Tuning a nanobody against CheW

The starting design is a 124-residue nanobody that sets all three of its binding loops, the CDRs, against strands and neighbouring loops of CheW from Alphaproteobacteria.

Target sequence: MAGAAAFLVVDVAGTGCAVPREAVREILPLPRLWRPPGVPAALAGFFNLGGGAVPVLDLAALFGLSPGADAGRPMIYRHLLLVGEEAPLALLVDRVTDLVTVAQDCVTPVAAGTALNGCVAAEIRLGERLLHGLDVARILLTEERERLDAQTRAAQDRLAEWAA

Starting nanobody: QVQLVESGGGLVQAGDSLRLACAASGIPLFLISMGWFRQAPGKEREYIARITWFSGRAYYADSVKGRYTISRDNAKNTAYLQMNSLKPEDTANYYCAARELSPDSNEPGPWDYWGQGTQVTVSS

Co-folded model of the target and the binder:
């Protein structure tokens, strides 16, 4: 019986977040992205993963967080969190800093609210730090998901055109 | 400071199995790939296999596919290379290596950290 839960600790524009380990299929280094014109600010672009176009969602932009004080910081530690089973999606964070296991009494569920675009499911206590526990399923609203899927199909068509 | 230490090499007969281990320290394993390479005398170093630590997904060179298995043990910070049906041409010094996660499964790429190697000798 697990009395503990595993989380990836990430930094999103200076905000400490935790992502459930089981929601993440893979951690990838940030590759070169292709970004079509006219896309929403939260869509950082696309990359090729095994022949499939994968959209990259910039969590700082989605949450309305400004990297202002850190705007000149090098991007050498930025990573993607690959999520989703049938329609893969990559979440861009500024840094993946740790993989931790915390006791269940360090995980306090929070009611639905407005913090981080409504994507917070819990408060995670890690020593002296408090982290926003993210709900990966809520990161996209249904309407935003449909727009992202259409842009992903367009990106896939461009990849297929160049491969042919 | 990163250390990769191989063990488990030795002298075996053709047809035997052998399991190599690579214990890693000083590196956050969840952000890396670990791989195995070998170098026979007078030959260039040859890529064998790699595993992405976070997911445990494994990749293999065609020369060893079906005979070798790479795995990892999170609790021991150790990667393993199980080598079955060994042949004299598998005789080599075997190295483990580590790098930041690679986005492409077919690209061996540069590897940042290397172990000292462990000798495997397969006699007929």
């Amino acid at each position: 019986m697990a009395g503990a839960a595993a989380f990836l600790v990430v930094d999103v524009a200076g905000t400490g977040c935790a992502v459930p380990r089981e929601a993440v299929r893979e951690i990838l280094p940030l590759p070169r992205l292709w970004r079509p014109p006219g896309v929403p600010a939260a869509l950082a672009g696309f990359f090729n993963l095994g022949g499939g176009a994968v959209p990259v969602l910039d969590l700082a932009a989605l949450f309305g967080l400004s990297p202002g004080a850190d705007a000149g910081r090098p991007m050498i530690y930025r990573h993607l969190l690959l999520v989703g089973e049938e329609a893969p999606l990559a979440l861009l964070v500024d840094r993946v800093t740790d993989l931790v296991t915390v006791a269940q009494d360090c995980v306090t569920p929070v009611a639905a609210g407005t913090a981080l675009n409504g994507c917070v499911a819990a408060e995670i206590r890690l020593g002296e730090r408090l982290l926003h526990g993210l709900d990966v399923a809520r990161i996209l609203l249904t309407e935003e998901r449909e727009r992202l899927d259409a842009q992903t199909r367009a990106a896939q068509d461009r990849l297929a055109e160049w491969a042919a | 400071q990163v250390q990769l230490v191989e063990s488990g090499g030795g002298l075996v007969q053709a047809g035997d199995s052998l399991r190599l281990a690579c214990a890693a320290s000083g590196i956050p394993l969840f952000l890396i790939s670990m791989g195995w390479f070998r170098q026979a005398p007078g030959k260039e170093r040859e890529y064998i296999a790699r595993i992405t630590w976070f997911s445990g997904r494994a990749y293999y060179a065609d020369s060893v596919k079906g005979r070798y298995t790479i795995s990892r043990d999170n609790a021991k910070n150790t990667a393993y290379l199980q080598m079955n049906s060994l042949k004299p041409e598998d005789t080599a010094n075997y190295y483990c290596a580590a790098r930041e996660l690679s986005p492409d499964s077919n690209e061996p790429g540069p590897w940042d950290y290397w172990g000292q190697g462990t000798q495997v000798t397969v006699s007929s």

Numbering runs sequentially along each chain, without an antibody scheme. In CDR1, Phe30 rests on target Leu8, Asp98 and Leu99, and Leu31 on target Ile27 and Val96. In CDR2, Phe54 sits among target Leu8, Arg21, Val24, Glu26 and Ile27, while Ser55 hydrogen bonds to that glutamate. In CDR3, Leu101 meets target Ile27 and Pro29, and Pro103 shares the latter. Framework Arg72 lies near the like-charged target Arg21.

All structures and binding effects here are computed predictions, not laboratory measurements. Each step mutates the parent, the best nanobody so far.

1. Problem: Phe30 rests on target Leu8, Asp98 and Leu99, and Ser55 bonds to target Glu26. How does affinity respond to Phe30 to Val plus Ser55 to Asp? Solution: Predicted affinity falls, and no reliable pose emerges. Lost hydrophobic bulk or repulsion between acids could be responsible.

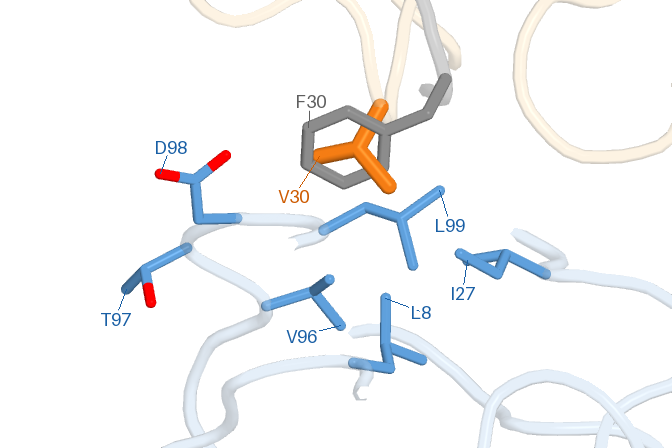
Phe30 to Val near target Leu8, Asp98 and Leu99, with the old side chain gray, the new one orange and target residues blue. In every panel, a dashed line is a polar contact in that particular model; the text counts only contacts that most of the models share.

2. Problem: Ser102 in CDR3 grazes target Pro29. Does Ser102 to Asn bind better or worse than the parent? Solution: Neither; predicted binding is about equal, and the parent stays. Asparagine makes the same glancing contact, probably too marginal to matter.

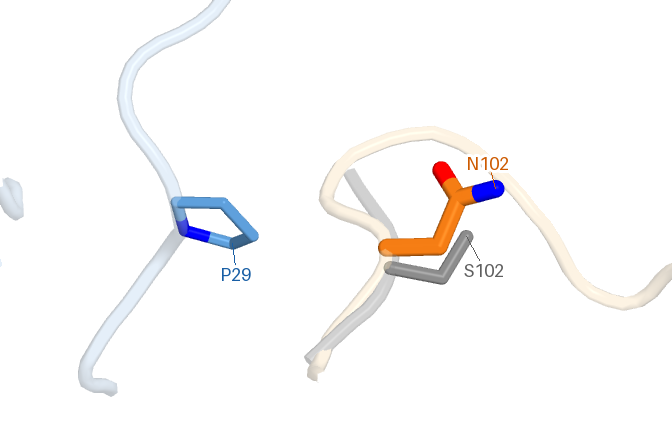
Ser102 to Asn beside target Pro29.

3. Problem: Thr52 in CDR2 brushes target Glu26, and Pro103 touches target Pro29. Is Thr52 to Lys with Pro103 to Leu likely to harm binding? Solution: No, a large benefit is predicted, and this becomes the parent. Lys52 skims target Glu26 and Leu28, while Leu103 covers target Pro29 and Pro31. Charge complementarity and longer hydrophobic reach may both help.

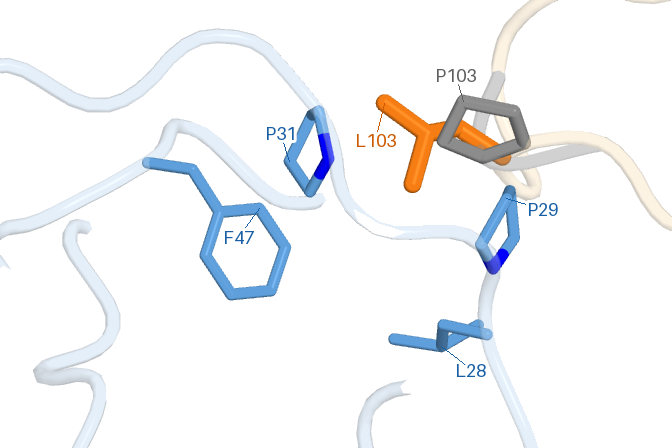
Pro103 to Leu near target Leu28, Pro29, Pro31 and Phe47.

4. Problem: Lys52 lightly touches target Glu26 and Leu28. What does Lys52 to His do to affinity? Solution: Predicted affinity falls. Histidine gains a hydrogen bond to target Glu26, but lysine's positive charge may be worth more beside this acid.

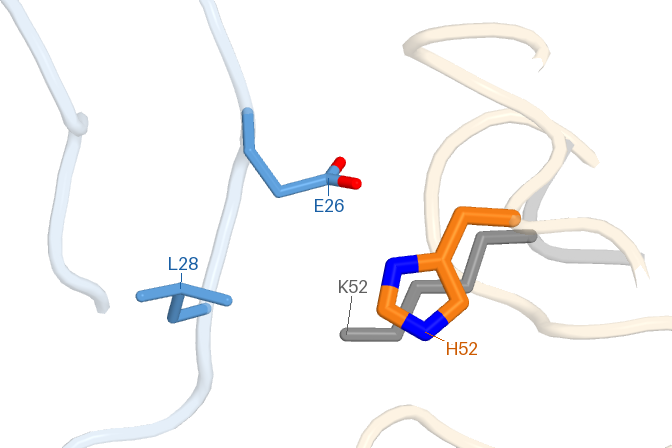
Lys52 to His beside target Glu26 and Leu28.

5. Problem: Phe30 now contacts target Val96, Asp98 and Leu99, and Phe54 has added target Leu99 to its patch. Is binding better or worse with Phe30 to Leu and Phe54 to Val? Solution: Far worse, by prediction, with no dependable pose. Shrinking both side chains may leave hydrophobic surface uncovered, though this step cannot apportion the loss.

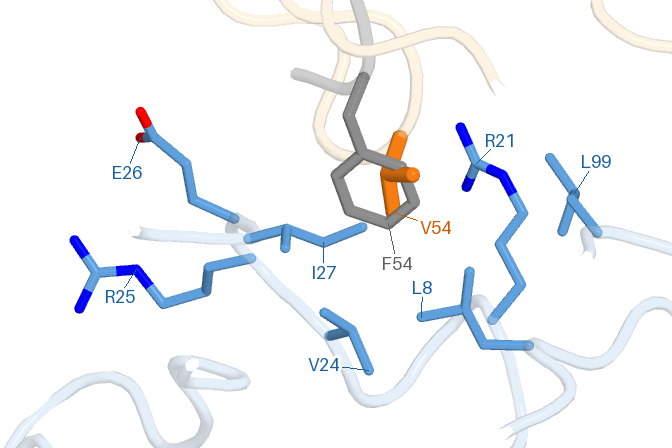
Phe54 to Val among target Leu8, Arg21, Val24 and Ile27.

6. Problem: Asp104 in CDR3 leans on target Leu49. Is Asp104 to Phe likely to be harmful? Solution: Yes, weaker binding is predicted. Phenylalanine finds no lasting target contact, so a nearby leucine apparently does not guarantee a home for the ring.

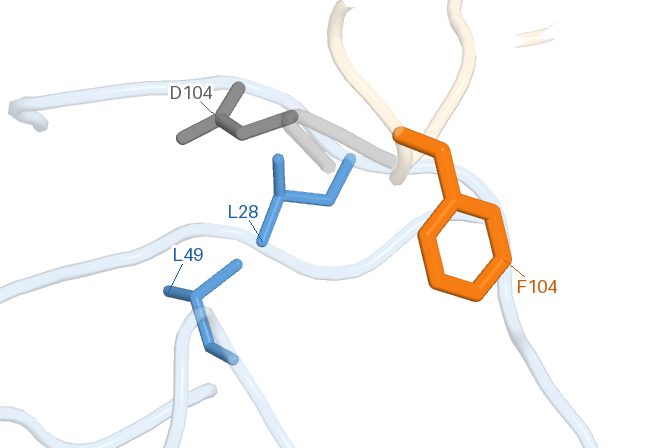
Asp104 to Phe near target Leu28 and Leu49.

7. Problem: Phe30 lies against target Val96, Asp98 and Leu99, and Phe54 occupies the patch around target Val24. How do Phe30 to Met and Phe54 to Tyr change affinity? Solution: Predicted affinity falls sharply, and the pose is uncertain. Tyrosine's hydroxyl may be hard to accommodate, or flexible methionine may pack poorly.

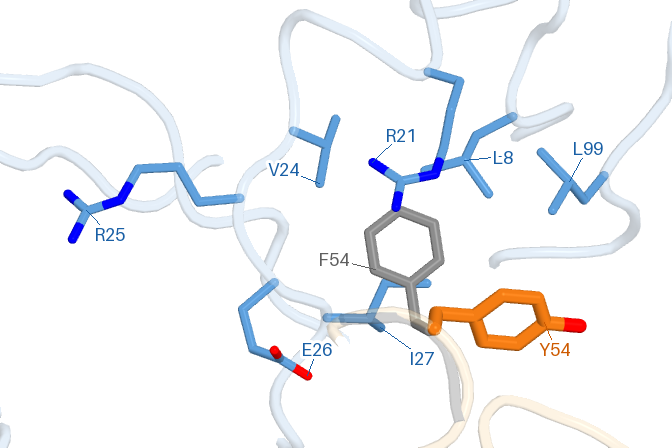
Phe54 to Tyr, overlaid on the parent's pose, near target Leu8, Arg21 and Val24.

8. Problem: Ile32 in CDR1 has no stable target contact, and Leu101 now touches only target Ile27. Do Ile32 to Tyr and Leu101 to Ile leave binding better or worse? Solution: Better in the model, and both carry forward. Ile101 spans target Ile27, Leu28 and Pro29, while Tyr32 remains unengaged. Isoleucine's branching may suit this stretch, although tyrosine could help indirectly.

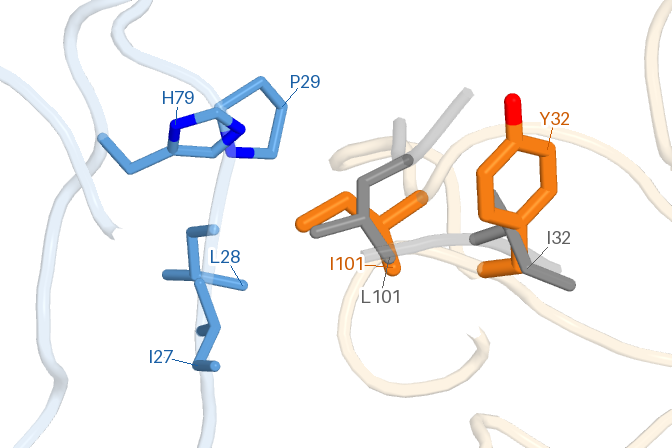
Leu101 to Ile and Ile32 to Tyr, with target Ile27, Leu28, Pro29 and His79.

9. Problem: Leu103 now nestles against target Leu28, Pro29, Pro31 and Phe47. Is Leu103 to Lys likely to hurt? Solution: Yes, binding is expected to suffer. Lysine holds no steady contact, even as binder Phe30 gains target Leu8 and Ile27. The nonpolar patch probably offers a charge little in return for shedding water.

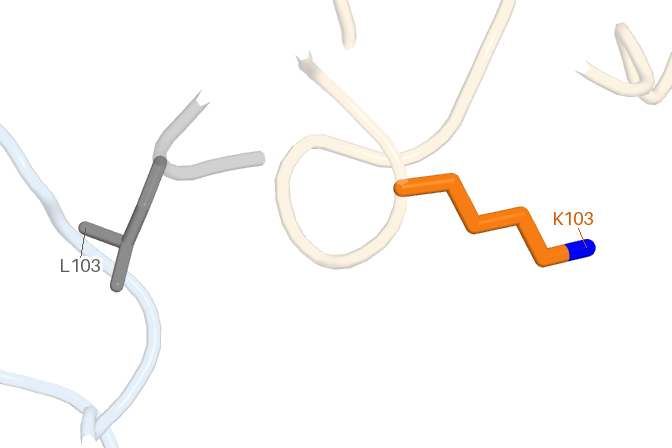
Leu103 to Lys, with the parent overlaid on the new pose and no target residue close enough to draw.

10. Problem: Phe30 sits on target Val96, Asp98 and Leu99. What happens to affinity with Phe30 to Leu alone? Solution: Predicted affinity rises, giving a new parent. Leucine keeps only target Asp98 and Leu99, while binder Leu31 loses target Ile27 and binder Phe54 loses target Leu99. These contacts do not explain the gain, but the result points to Val54 as the likelier liability in step 5.

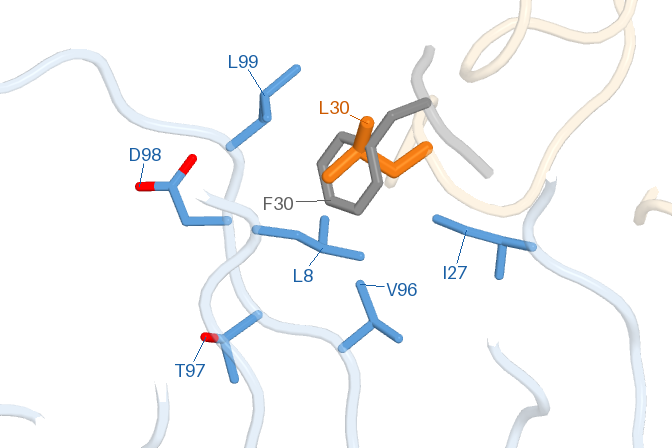
Phe30 to Leu near target Val96, Asp98 and Leu99.

11. Problem: Leu30 touches target Asp98 and Leu99, and Phe54 fills its patch, with a backbone hydrogen bond to target Arg21. Is binding better or worse after Leu30 to Lys and Phe54 to Asp? Solution: Predicted binding is far worse, and no trustworthy pose appears. Placing charges at both packing positions is probably costly.

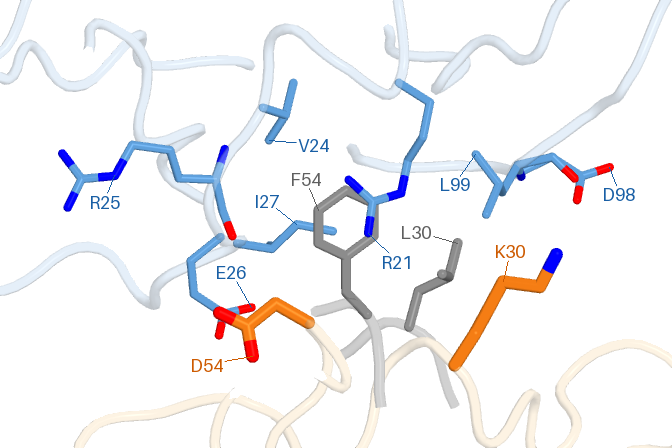
Phe54 to Asp and Leu30 to Lys, overlaid on the parent's pose, near target Arg21, Glu26 and Asp98.

12. Problem: Is Leu30 to Lys alone, at the contact with target Asp98 and Leu99, likely to be harmful? Solution: Yes, the predicted loss is large. Lysine touches target Val96 and Asp98 without a salt bridge and leaves target Leu99, while binder Leu31 regains target Ile27. The site seems to prefer hydrophobic packing despite its acid.

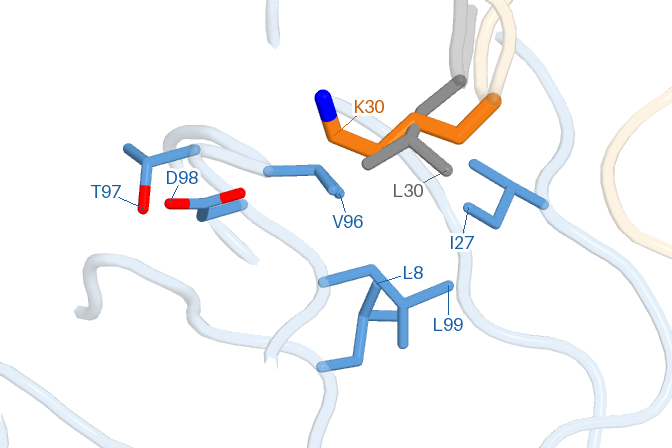
Leu30 to Lys near target Val96, Asp98 and Leu99.

13. Problem: Lys52 rests against target Glu26, and Leu103 covers the patch around target Pro31. How does affinity shift with Lys52 to Glu and Leu103 to Phe? Solution: Predicted affinity falls. Phe103 keeps leucine's contacts and adds target Leu49, but Glu52 puts a negative charge beside target Glu26. Repulsion is plausible, though the ring's own effect is unresolved.

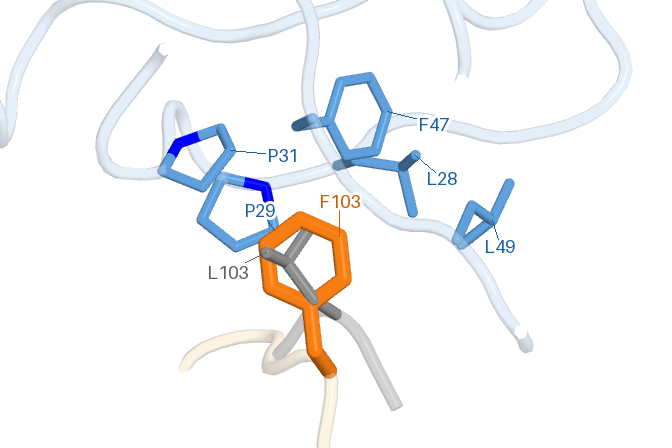
Leu103 to Phe near target Pro31, Phe47 and Leu49.

14. Problem: Leu30 meets target Asp98 and Leu99, and Ser102 skims target Leu28 and Pro29. With Leu30 to His and Ser102 to Trp, does the nanobody bind better or worse than the parent? Solution: Far worse, the model predicts. His30 keeps leucine's partners, Trp102 reaches target Tyr77 and Phe54 regains target Leu99, but Leu103 loses target Phe47. Histidine's polarity or a displaced CDR3 could be the cause.

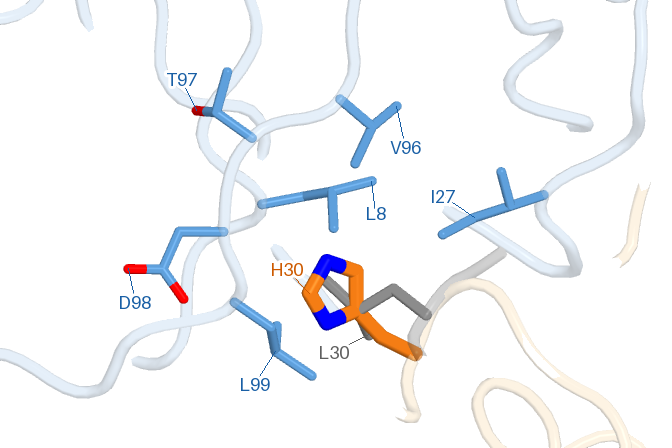
Leu30 to His near target Asp98 and Leu99.

15. Problem: Leu31 now leans on target His79. Is Leu31 to Pro likely to damage binding? Solution: Yes, predicted binding weakens. Proline keeps that contact, binder Leu30 gains target Val96, and binder Glu100 hydrogen bonds to target His79. The contacts leave the loss unexplained; proline may strain the loop.

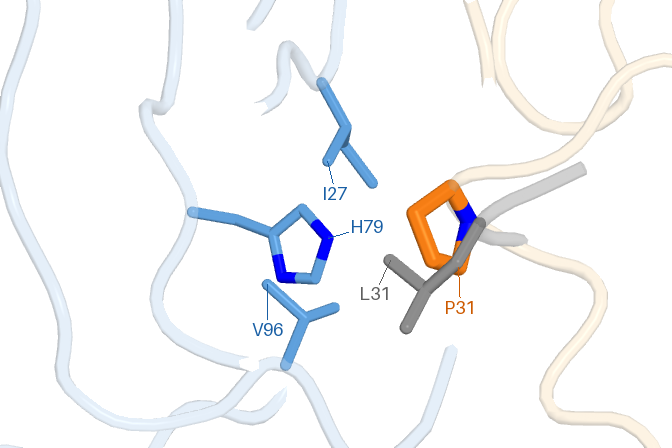
Leu31 to Pro near target Ile27, His79 and Val96.

16. Problem: Phe54 occupies the patch around target Val24, and Leu103 the one around target Pro31. What do Phe54 to Asp and Leu103 to Ile do to affinity? Solution: Predicted affinity drops steeply. Asp54 forms a salt bridge with target Arg21, and binder Trp53 moves onto target Leu8, Val24 and Glu26. Binder Ser55 loses its hydrogen bond, Ile103 misses target Pro29, and Leu30 leaves target Leu99. An ion pair probably cannot replace the ring's packing, though isoleucine may share the blame.

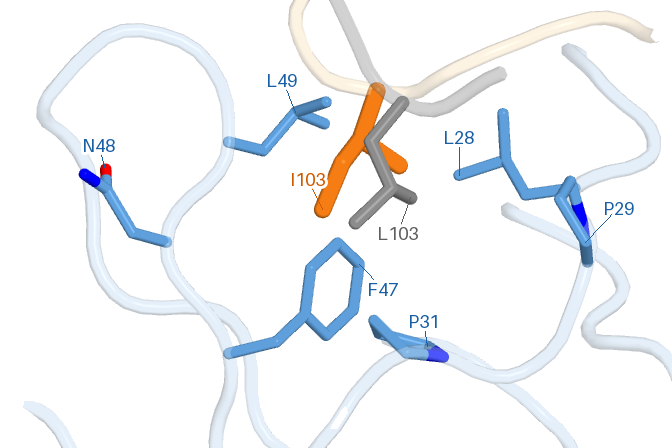
Leu103 to Ile near target Leu28, Pro29, Pro31 and Phe47.

17. Problem: Ser55 hydrogen bonds to target Glu26. Does Ser55 to Phe bind better or worse? Solution: Computed binding is far worse. The ring lies on target Arg25 and Glu26, and binder Lys52 gains a salt bridge to that glutamate, but Phe54 loses target Leu8. Trading serine's bond for bulk may unsettle CDR2.

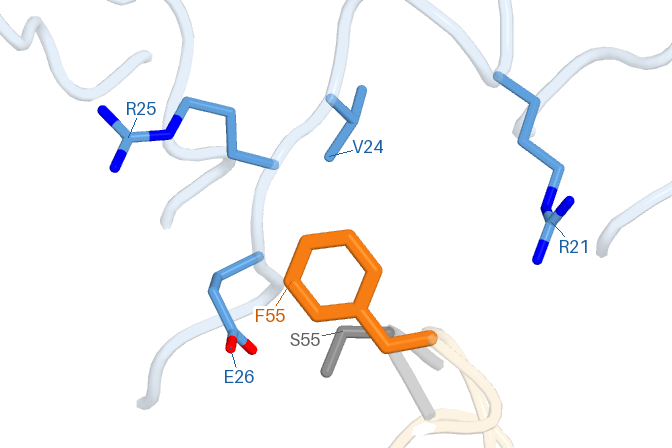
Ser55 to Phe beside target Arg25 and Glu26.

18. Problem: Leu31 touches target His79, and Ile101 spans target Ile27 through Pro29. Is Leu31 to Arg with Ile101 to Leu likely to be harmful? Solution: Yes, a loss is predicted. Arg31 keeps target His79 and bonds to the backbone of target Val96, but approaches target Arg95. Leu101 retains only target Ile27. Repulsion and reduced packing may both contribute.

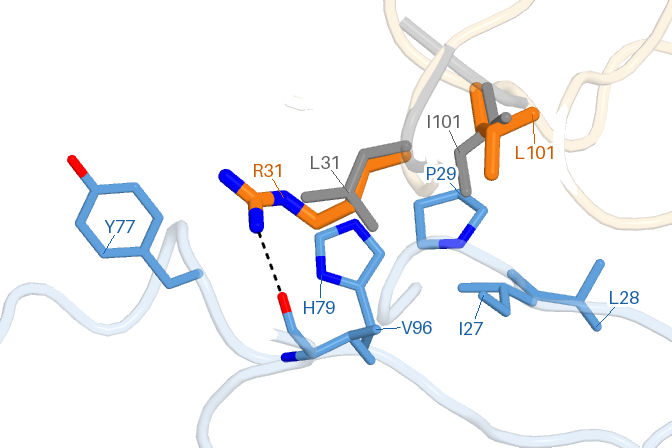
Ile101 to Leu and Leu31 to Arg, with target Ile27, Pro29, His79 and Val96.

The best design is the parent from step 10, predicted to bind far better than the start, with a confidently modelled interface. It carries Phe30 to Leu, Ile32 to Tyr, Thr52 to Lys, Leu101 to Ile and Pro103 to Leu.

Final nanobody: QVQLVESGGGLVQAGDSLRLACAASGIPLLLYSMGWFRQAPGKEREYIARIKWFSGRAYYADSVKGRYTISRDNAKNTAYLQMNSLKPEDTANYYCAAREISLDSNEPGPWDYWGQGTQVTVSS

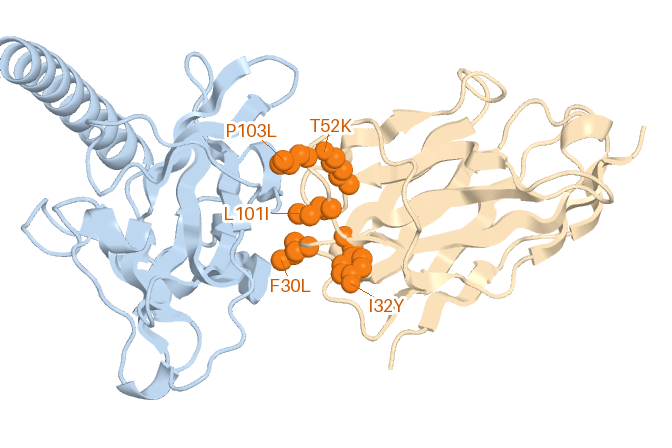
The final complex, with the target pale blue, the binder pale orange and side chains that differ from the start as orange spheres.

The predictions favor hydrophobic contacts from every loop: Leu30 against target Asp98 and Leu99, Leu31 on target His79, Phe54 among target Leu8, Val24 and Ile27, Ile101 along target Ile27 through Pro29, and Leu103 by target Pro31 and Phe47. Beside target Glu26, they favor a positive Lys52 and a small, hydrogen-bonding Ser55. Support for Phe54, Ile101 and Tyr32 comes only from paired mutations.

On the binder, they disfavor lysine at 30 or 103, proline at 31, histidine at 52 and phenylalanine at 55 or 104. Replacing Phe54 or placing acids beside target Glu26 also looks costly. On this surface, a new hydrogen bond or salt bridge appears to be a poor trade for well-fitted packing.